The target is a transcriptional repressor from Thermomonosporaceae: MGSHIAPAGHDSRDGNADETAVRLRAAGLSPTPRRRRVLQALGLRLRPVGAHELYVELTRRGHNIGVTTVYRTLSALAGAGQLHVFVRDGETRYRLCAQGRHYHLVCRRCGDVQEHPAADSGWLDGITATADFLPDPHETEVHGLCGRCLRGQSDDPAG

The starting design is a 64-residue minibinder: PIDFSRLEELLRKLEQGDDSAQNELFQEYARVKEAVYRAGDPDAERRLKEIQERMMVYFDKDDD

A model of the two together, with the target as the first chain:
Amino acid sequence: MGSHIAPAGHDSRDGNADETAVRLRAAGLSPTPRRRRVLQALGLRLRPVGAHELYVELTRRGHNIGVTTVYRTLSALAGAGQLHVFVRDGETRYRLCAQGRHYHLVCRRCGDVQEHPAADSGWLDGITATADFLPDPHETEVHGLCGRCLRGQSDDPAG
Amino acid sequence: PIDFSRLEELLRKLEQGDDSAQNELFQEYARVKEAVYRAGDPDAERRLKEIQERMMVYFDKDDD
């Protein structure tokens, strides 16, 4: 029964938890522990991951979470612009975007993704001034080949 | 060179029970992760993976 009231205006105590809750609310989802776990696990991934693979990872780590919870959480977050979505070989994969303006370099061979701050991309601002087109720098992708694929390196992590 | 010292400090605090470090740890991990990817340095990638594994041990214990 003992309680203490958190100060209004919060507070860095659960800042990462606040960030996950903010992203979930932006997607129209209440920030339940299971949904926050999905987002937390996604944020730890180095490379884009599919919903099923994330579900398998979570269950192997001992979490009691349903596959539909994982799928629906990722889909809702993606639909609300909280995740970057990639489709490769008919499979949807997800990556948690950094805050702020950014763009992605996507390797068409291996699927690796690099995220770069949009501050380095004044060319995006120039498109608005010279073309009848408004780029979305949060969802801007440049597709090509990463350095490993250019050099013909194997799928093994190459250093 | 990529500086892991703040990430290690935050992780140590969390491992010692200072749950207030959790938010900053996750934010710092995300920042360092992007820097490691841009550098393409396999030693840095290996070190980040070791940190990730320690984070998962803690987060998995705190699962409600």
């Amino acid at each position: 029964m003992g309680s203490h009231i958190a100060p209004a205006g919060h507070d860095s105590r659960d800042g990462n938890a606040d960030e996950t809750a903010v992203r979930l609310r932006a997607a129209g989802l209440s920030p339940t522990p299971r949904r926050r776990r999905v987002l937390q696990a996604l944020g730890l991934r180095l490379r884009p991951v599919g919903a099923h693979e994330l579900y398998v990872e979570l269950t192997r780590r001992g979490h009691n979470i349903g596959v539909t919870t994982v799928y629906r959480t990722l889909s809702a977050l993606a639909g609300a612009g909280q995740l970057h979505v990639f489709v490769r070989d008919g499979e949807t994969r997800y990556r948690l975007c950094a805050q702020g303006r950014h763009y992605h370099l996507v390797c068409r061979r291996c699927g690796d993704v690099q995220e770069h701050p949009a501050a380095d991309s004044g060319w995006l601002d120039g498109i608005t001034a010279t073309a009848d087109f408004l780029p979305d720098p949060h969802e801007t992708e440049v597709h090509g080949l990463c350095g490993r694929c250019l050099r013909g390196q194997s799928d093994d992590p190459a250093g | 060179p990529i500086d892991f010292s703040r990430l290690e400090e935050l992780l140590r605090k969390l491992e010692q029970g200072d749950d207030s470090a959790q938010n900053e740890l996750f934010q710092e991990y995300a920042r360092v992760k992007e820097a490691v990817y841009r550098a393409g340095d396999p030693d840095a990638e290996r070190r980040l993976k070791e940190i990730q594994e320690r984070m998962m041990v803690y987060f998995d214990k705190d699962d409600d």

The site on the target mixes nonpolar and charged surface. Leu39, Gly43 and Leu44 lie on a helix, followed by a loop carrying Arg45, Leu46 and Arg47. Strands contribute Phe86, Arg95 and Leu96, while other helical residues include Glu19, Arg37 and Arg61.

All structures and binding effects here are computed predictions, not experimental measurements. Each variant mutates the best binder so far, called the parent sequence. The starting design has no reliably predicted placement on the target.

## Variant 1

With threonine in place of Asp19 and tryptophan in place of Tyr37, both on helix 2, the binder is expected to bind more avidly. It now has a defined pose, with Trp37 against the target's Leu46, Arg47, Pro48 and Arg95. Thr19 makes no lasting contact, so the broad indole ring is a plausible cause, though the mutations are not separated. Both carry forward.

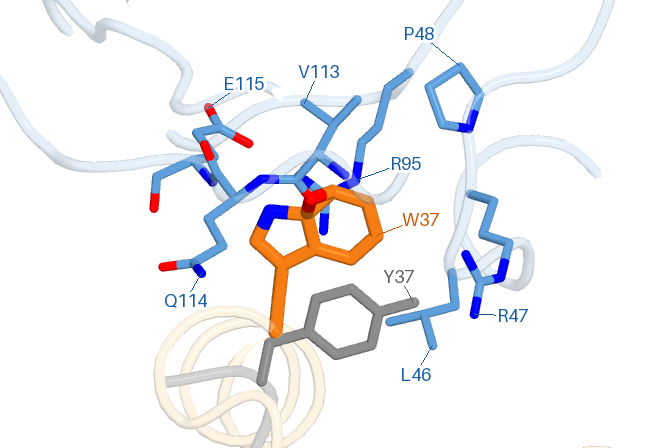
Tryptophan (new, orange) in place of Tyr37 (old, gray), with target residues in blue, including Leu46, Arg47, Pro48 and Arg95. Here and below, any dashes link polar atoms that lie close in one sampled model; a bond that most other predictions lack is treated as absent in the text.

## Variant 2

When valine in place of Trp37 and tryptophan in place of Asp60 are modeled, the complex is destabilized and its pose becomes uncertain. The binder loses its ring at 37, along with a helix 3 carboxylate that pairs with target Arg61 and hydrogen-bonds to target His63. Either loss could matter, and the parent sequence stays.

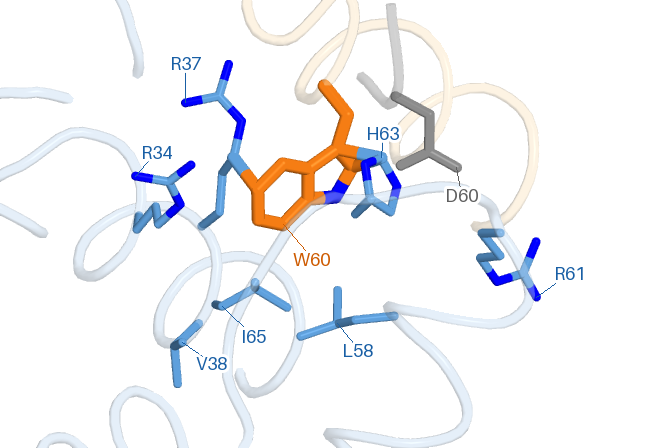
Tryptophan in place of Asp60, near target Arg37, Arg61 and His63.

## Variant 3

When tryptophan in place of Lys61 is introduced on helix 3, the predicted complex is weaker. The lysine only grazes target Arg37, yet the variant has no dependable pose and is discarded. So slight a contact does not explain the loss.

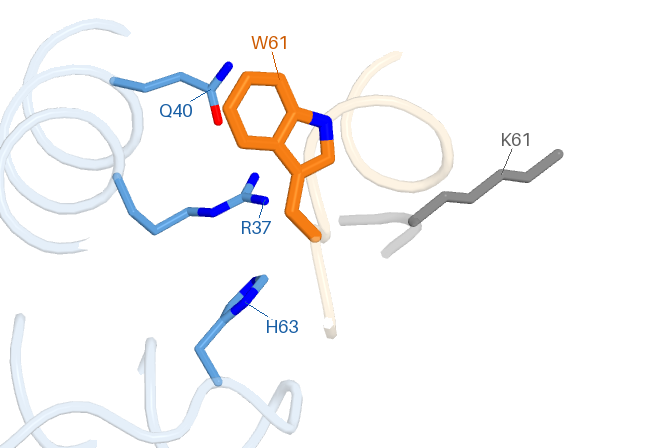
Tryptophan in place of Lys61, overlaid on the earlier pose, near target Arg37, Gln40 and His63.

## Variant 4

Next come glutamine in place of Glu34 and leucine in place of Gln52. The prediction is reduced binding. In the parent sequence, Glu34 forms a salt bridge with target Arg95, despite the like charge of target Glu115 nearby, and Gln52 hydrogen-bonds to the backbone of target Leu44. Neither replacement can reproduce its predecessor's bond, which may be why no clear pose emerges. Neither is kept.

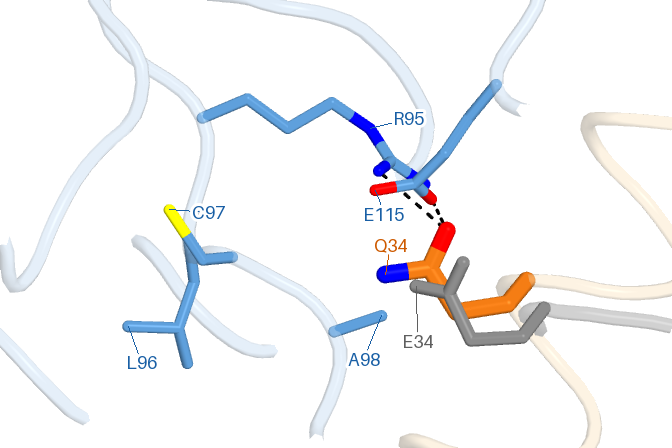
Glutamine in place of Glu34, near target Arg95, Ala98 and Glu115.

## Variant 5

In the model, tryptophan in place of Phe26 appears to boost binding greatly. On helix 2, phenylalanine rests against target Gln40, Gly43 and Leu44. Tryptophan retains these and also reaches target Asn16 and Glu19, so wider coverage probably helps in this pose. This becomes the parent sequence.

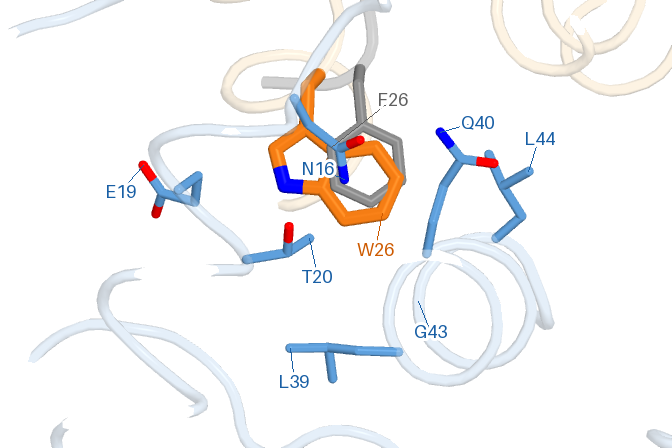
Tryptophan in place of Phe26, among target Asn16, Glu19, Gln40, Gly43 and Leu44.

## Variant 6

The binder with phenylalanine in place of Leu14 is expected to bind about as avidly as the parent sequence. This helix 1 position has no lasting target contact with either side chain, and the small rearrangements elsewhere bring no net benefit. Leu14 stays.

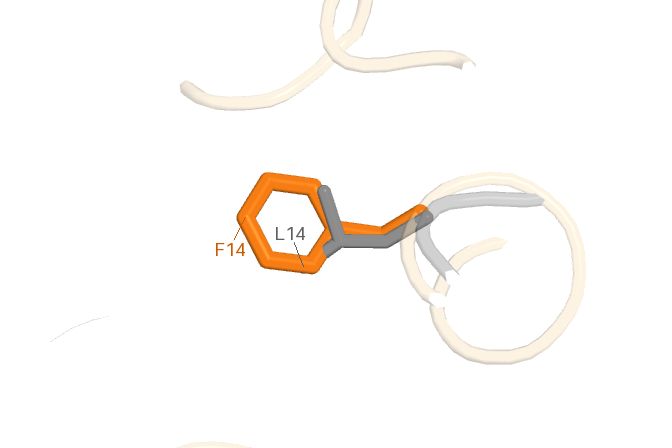
Phenylalanine in place of Leu14, with the old binder overlaid on the new pose and no target residue in range.

## Variant 7

When alanine in place of Glu9, leucine in place of Ala30 and asparagine in place of Lys33 are modeled, the complex is stabilized. The pose shifts, and Leu30 on helix 2 meets target Gly43 and Leu96, where alanine has no steady partner.

Lys33 bonds to the backbone of target Gly43 and Arg45 but holds a positive charge near target Arg95. Neutral Asn33 keeps the Arg45 bond and hydrogen-bonds to Arg95, plausibly turning repulsion into attraction. Position 9 stays off the interface. All three mutations carry forward, their individual shares unknown.

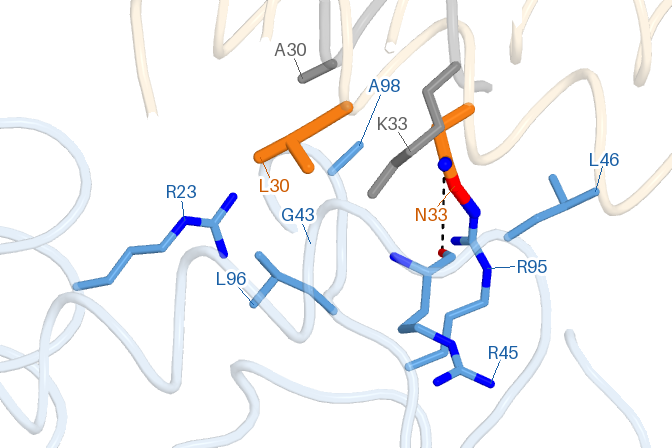
Asparagine in place of Lys33 and leucine in place of Ala30, near target Gly43, Arg45, Arg95 and Leu96.

## Variant 8

When valine in place of Gln27 is introduced on helix 2, the predicted complex is tighter. Both side chains lie against target Glu19, and binder Trp26 loses a hydrogen bond to that residue, so the contacts leave the gain unexplained. Val27 is retained.

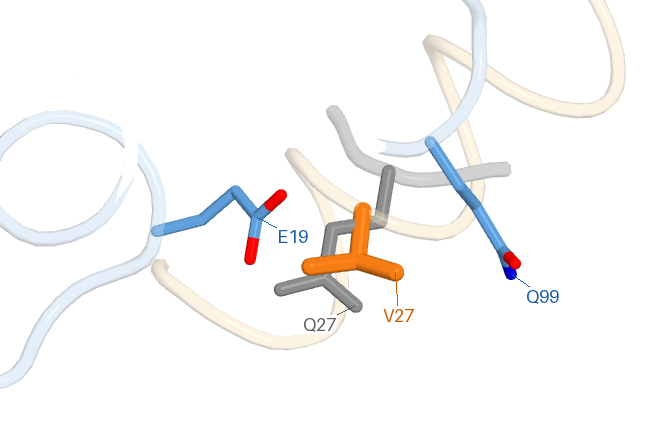
Valine in place of Gln27, near target Glu19 and Gln99.

## Variant 9

Consider arginine in place of Gln22, alanine in place of Gln52 and threonine in place of Met56. Predicted binding hardly changes. Arg22 gains contact with target Asn16, and Thr56 sits more firmly on target Arg61, but Ala52 gives up the bond to target Leu44's backbone. These effects may cancel, and the parent sequence stands.

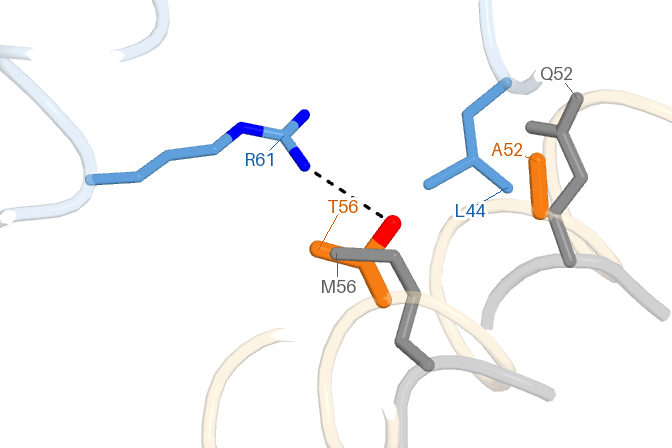
Threonine in place of Met56 and alanine in place of Gln52, near target Leu44 and Arg61.

## Variant 10

By computation, methionine in place of Tyr29 appears to compromise binding. From helix 2, tyrosine both presses on target Leu44 and hydrogen-bonds to its backbone. Methionine, lacking the ring and hydroxyl, only brushes target Gly43 and Leu44. Losing the packing and the bond together probably accounts for the decline, and Tyr29 stays.

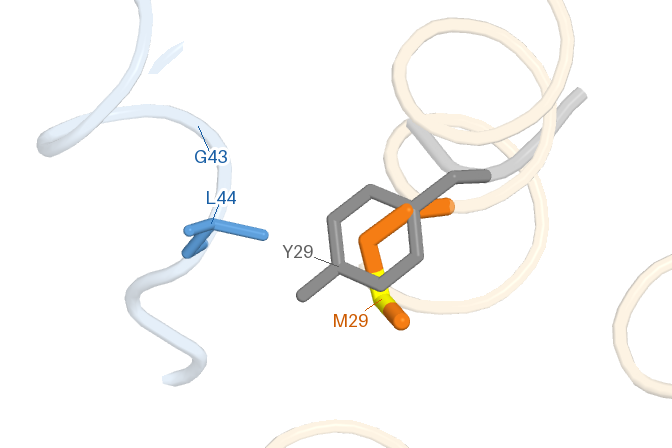
Methionine in place of Tyr29, beside target Gly43 and Leu44.

## Variant 11

The binder with leucine in place of Asn33 is expected to bind far less avidly than the parent sequence. Leucine is similar in size, but its side chain cannot hydrogen-bond. The bonds to target Arg95 vanish, leaving faint contact with target Gly43 and Leu46. The pose also shifts, and binder Tyr29 and Leu30 lose interactions. This suggests that Asn33, which is retained, helps position helix 2.

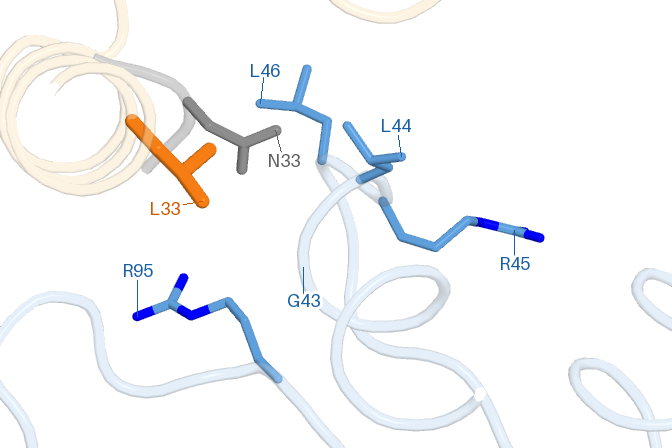
Leucine in place of Asn33, near target Gly43, Arg45, Leu46 and Arg95.

## Variant 12

When alanine in place of Asp43 is modeled, the complex is essentially unaffected. Neither residue engages the target from this spot on helix 3, so the charge seems to matter little. The mutation is not adopted.

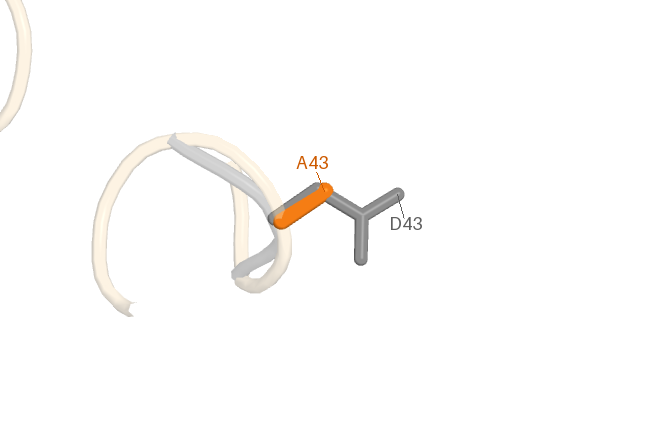
Alanine in place of Asp43, with no target residue close enough to show.

## Variant 13

With tyrosine in place of Asn23, tyrosine in place of Glu45 and isoleucine in place of Gln52, the predicted complex is weaker. All three still touch the target in a shifted pose, but each loses a polar interaction: position 23 its bond to target Glu19's backbone, 45 its salt bridge with target Arg47, and 52 its bond to target Leu44's backbone. Packing apparently fails to compensate, and none is kept.

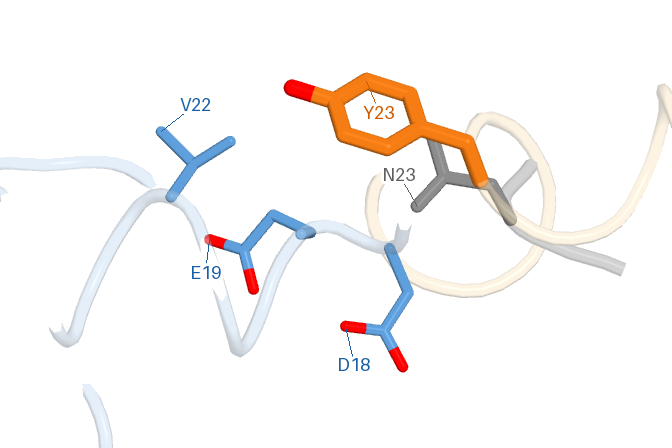
Tyrosine in place of Asn23, near target Asp18, Glu19 and Val22.

## Variant 14

Now take leucine in place of Tyr29, valine in place of Trp37 and aspartate in place of Glu45. The prediction is roughly unchanged binding. Leu29 lacks tyrosine's hydrogen bond but nestles against target Leu44 and Leu46, and Asp45 preserves the salt bridge with target Arg47. Val37 loses most of tryptophan's contact with target Phe86 and Arg95.

As the pose shifts, binder Asn33 releases target Arg95, while binder Trp26 gains contacts with target Thr20, Leu39 and Gln40, perhaps offsetting the losses. The parent sequence remains.

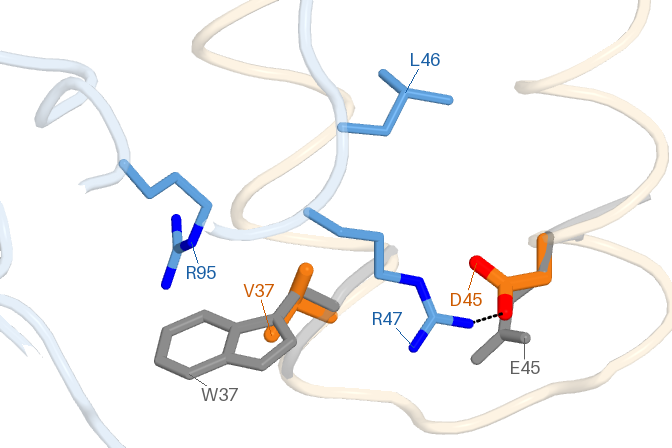
Valine in place of Trp37 and aspartate in place of Glu45, with the old binder overlaid on the new pose, near target Leu46, Arg47 and Arg95.

## Variant 15

In the model, phenylalanine in place of Trp26 together with threonine in place of Gln52 appears to boost binding. The smaller ring gives up target Gly43 but adds target Thr20 and Leu39. Thr52 loses the backbone bond to target Leu44 and only skims that residue. Elsewhere, binder Asn33 and Phe59 gain packing against target Leu46 and Gln40, respectively.

Position 26 has thus reverted, despite the result of variant 5. The preferred ring may depend on the surrounding sequence and pose, or Thr52 may supply the benefit. Both mutations carry forward.

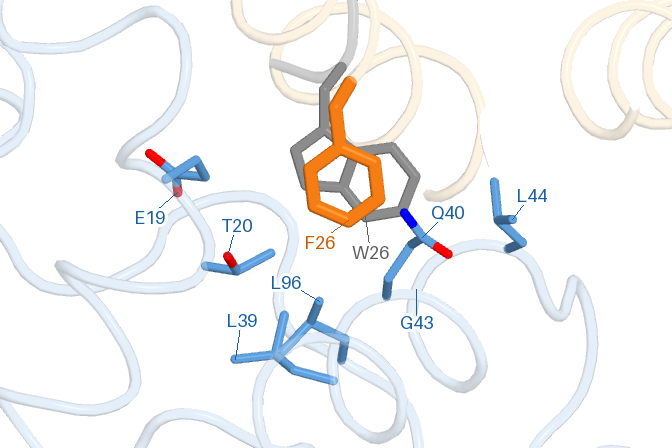
Phenylalanine in place of Trp26, among target Glu19, Thr20, Leu39, Gln40 and Leu44.

## Variant 16

With isoleucine in place of Glu34, alanine in place of Met55 and glutamate in place of Asp62, the binder is expected to bind far less avidly. Ile34 still touches target Ala98 but cannot bond to its backbone or pair with target Arg95. Ala55 loses a faint contact with target Leu44, while Glu62, in a loop, gains a hydrogen bond to target Gln40. As in variant 4, the missing carboxylate at 34 is a suspect, though it is not isolated. All three are dropped.

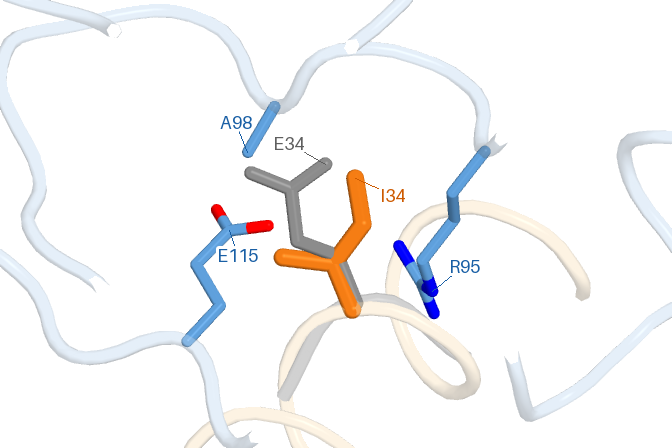
Isoleucine in place of Glu34, with the old binder overlaid on the new pose, near target Arg95, Ala98 and Glu115.

## Variant 17

When methionines in place of Leu30 and Asn33 are modeled with isoleucine in place of Leu48, the complex is strongly destabilized. Met30 leaves target Gly43 while reaching target Glu19, Arg23 and Ala98. Met33 keeps the backbone bond to target Arg95 but loses asparagine's other hydrogen bonds, and Ile48 loses a light touch on target Leu46. Variant 11 points to position 33 as a likely contributor. The parent sequence stays.

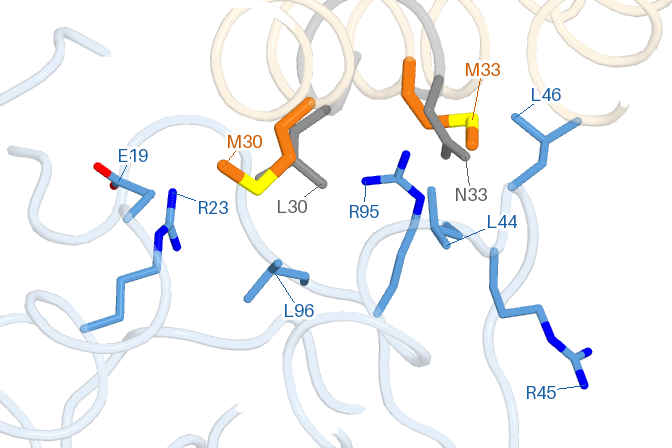
Methionines in place of Asn33 and Leu30, near target Glu19, Arg45, Arg95 and Leu96.

## Variant 18

When alanine in place of Phe59 and arginine in place of Lys61 are introduced, the predicted complex is little different. Ala59 loses the ring's contact with target Gln40 but keeps a backbone hydrogen bond to target Arg37, while the new arginine finds no steady partner. These helix 3 side chains seem to contribute little, and neither mutation is adopted.

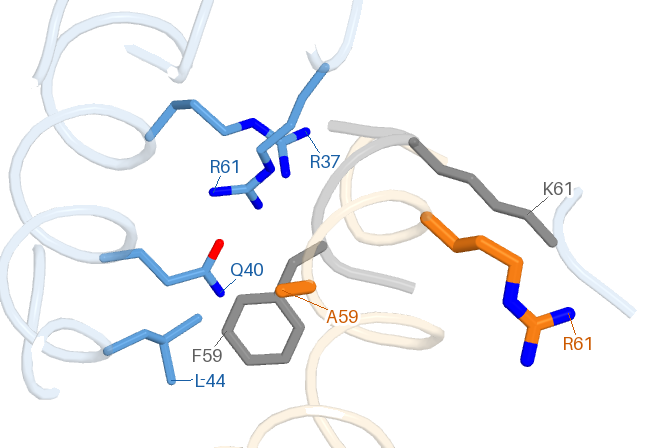
Alanine in place of Phe59 and arginine in place of Lys61, near target Arg37, Gln40 and Leu44.

## Variant 19

By computation, histidine in place of Leu30 appears to compromise binding severely. Histidine still touches target Leu96 but no longer target Gly43. Binder Phe26 also loses target Leu39, and binder Glu34 its bond to target Ala98. A flat, polar ring probably fits this nonpolar patch poorly, and Leu30 stays.

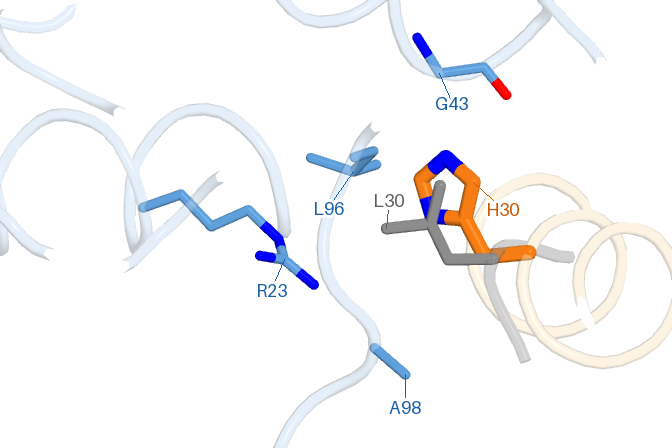
Histidine in place of Leu30, near target Arg23, Gly43, Leu96 and Ala98.

## What the predictions favor

The best design is variant 15, predicted to bind far better than the start and with a confidently modeled interface: PIDFSRLEALLRKLEQGDTSAQNELFVEYLRVNEAVWRAGDPDAERRLKEITERMMVYFDKDDD

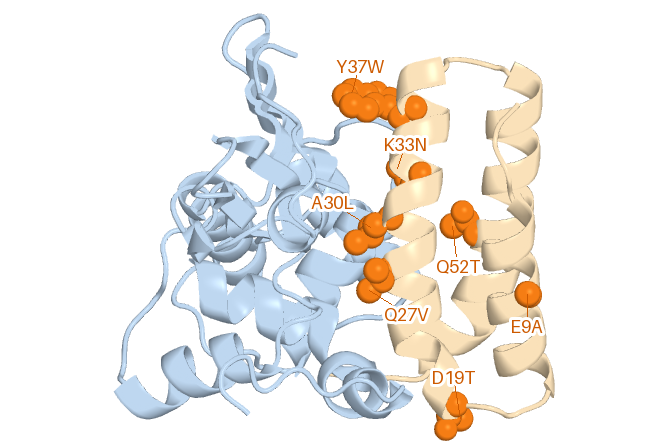
The final complex, with the target pale blue, the binder pale orange and side chains that differ from the start as orange spheres.

Binder helix 2 carries most of the interface. The predictions most clearly favor leucine at 30, against target Gly43 and Leu96, and asparagine at 33, hydrogen-bonding to target Arg45 and Arg95. They also favor an aromatic ring at 26, whose best size may depend on context, valine at 27, and tyrosine at 29 against target Leu44. Combined mutations give less direct support to glutamate at 34 and tryptophan at 37, both beside target Arg95, and to asparagine at 23 for bonding to the target's backbone.

On helix 3, the favored design answers the target's arginines with acids: Glu45 meets target Arg47, and Asp60 meets target Arg37 and Arg61. Single mutations away from the interface, at 14 and 43, offer no predicted gain. The predictions argue against nonpolar residues at 33, histidine at 30, methionine at 29 and tryptophan at 61, and suggest caution before trading a salt bridge for packing alone.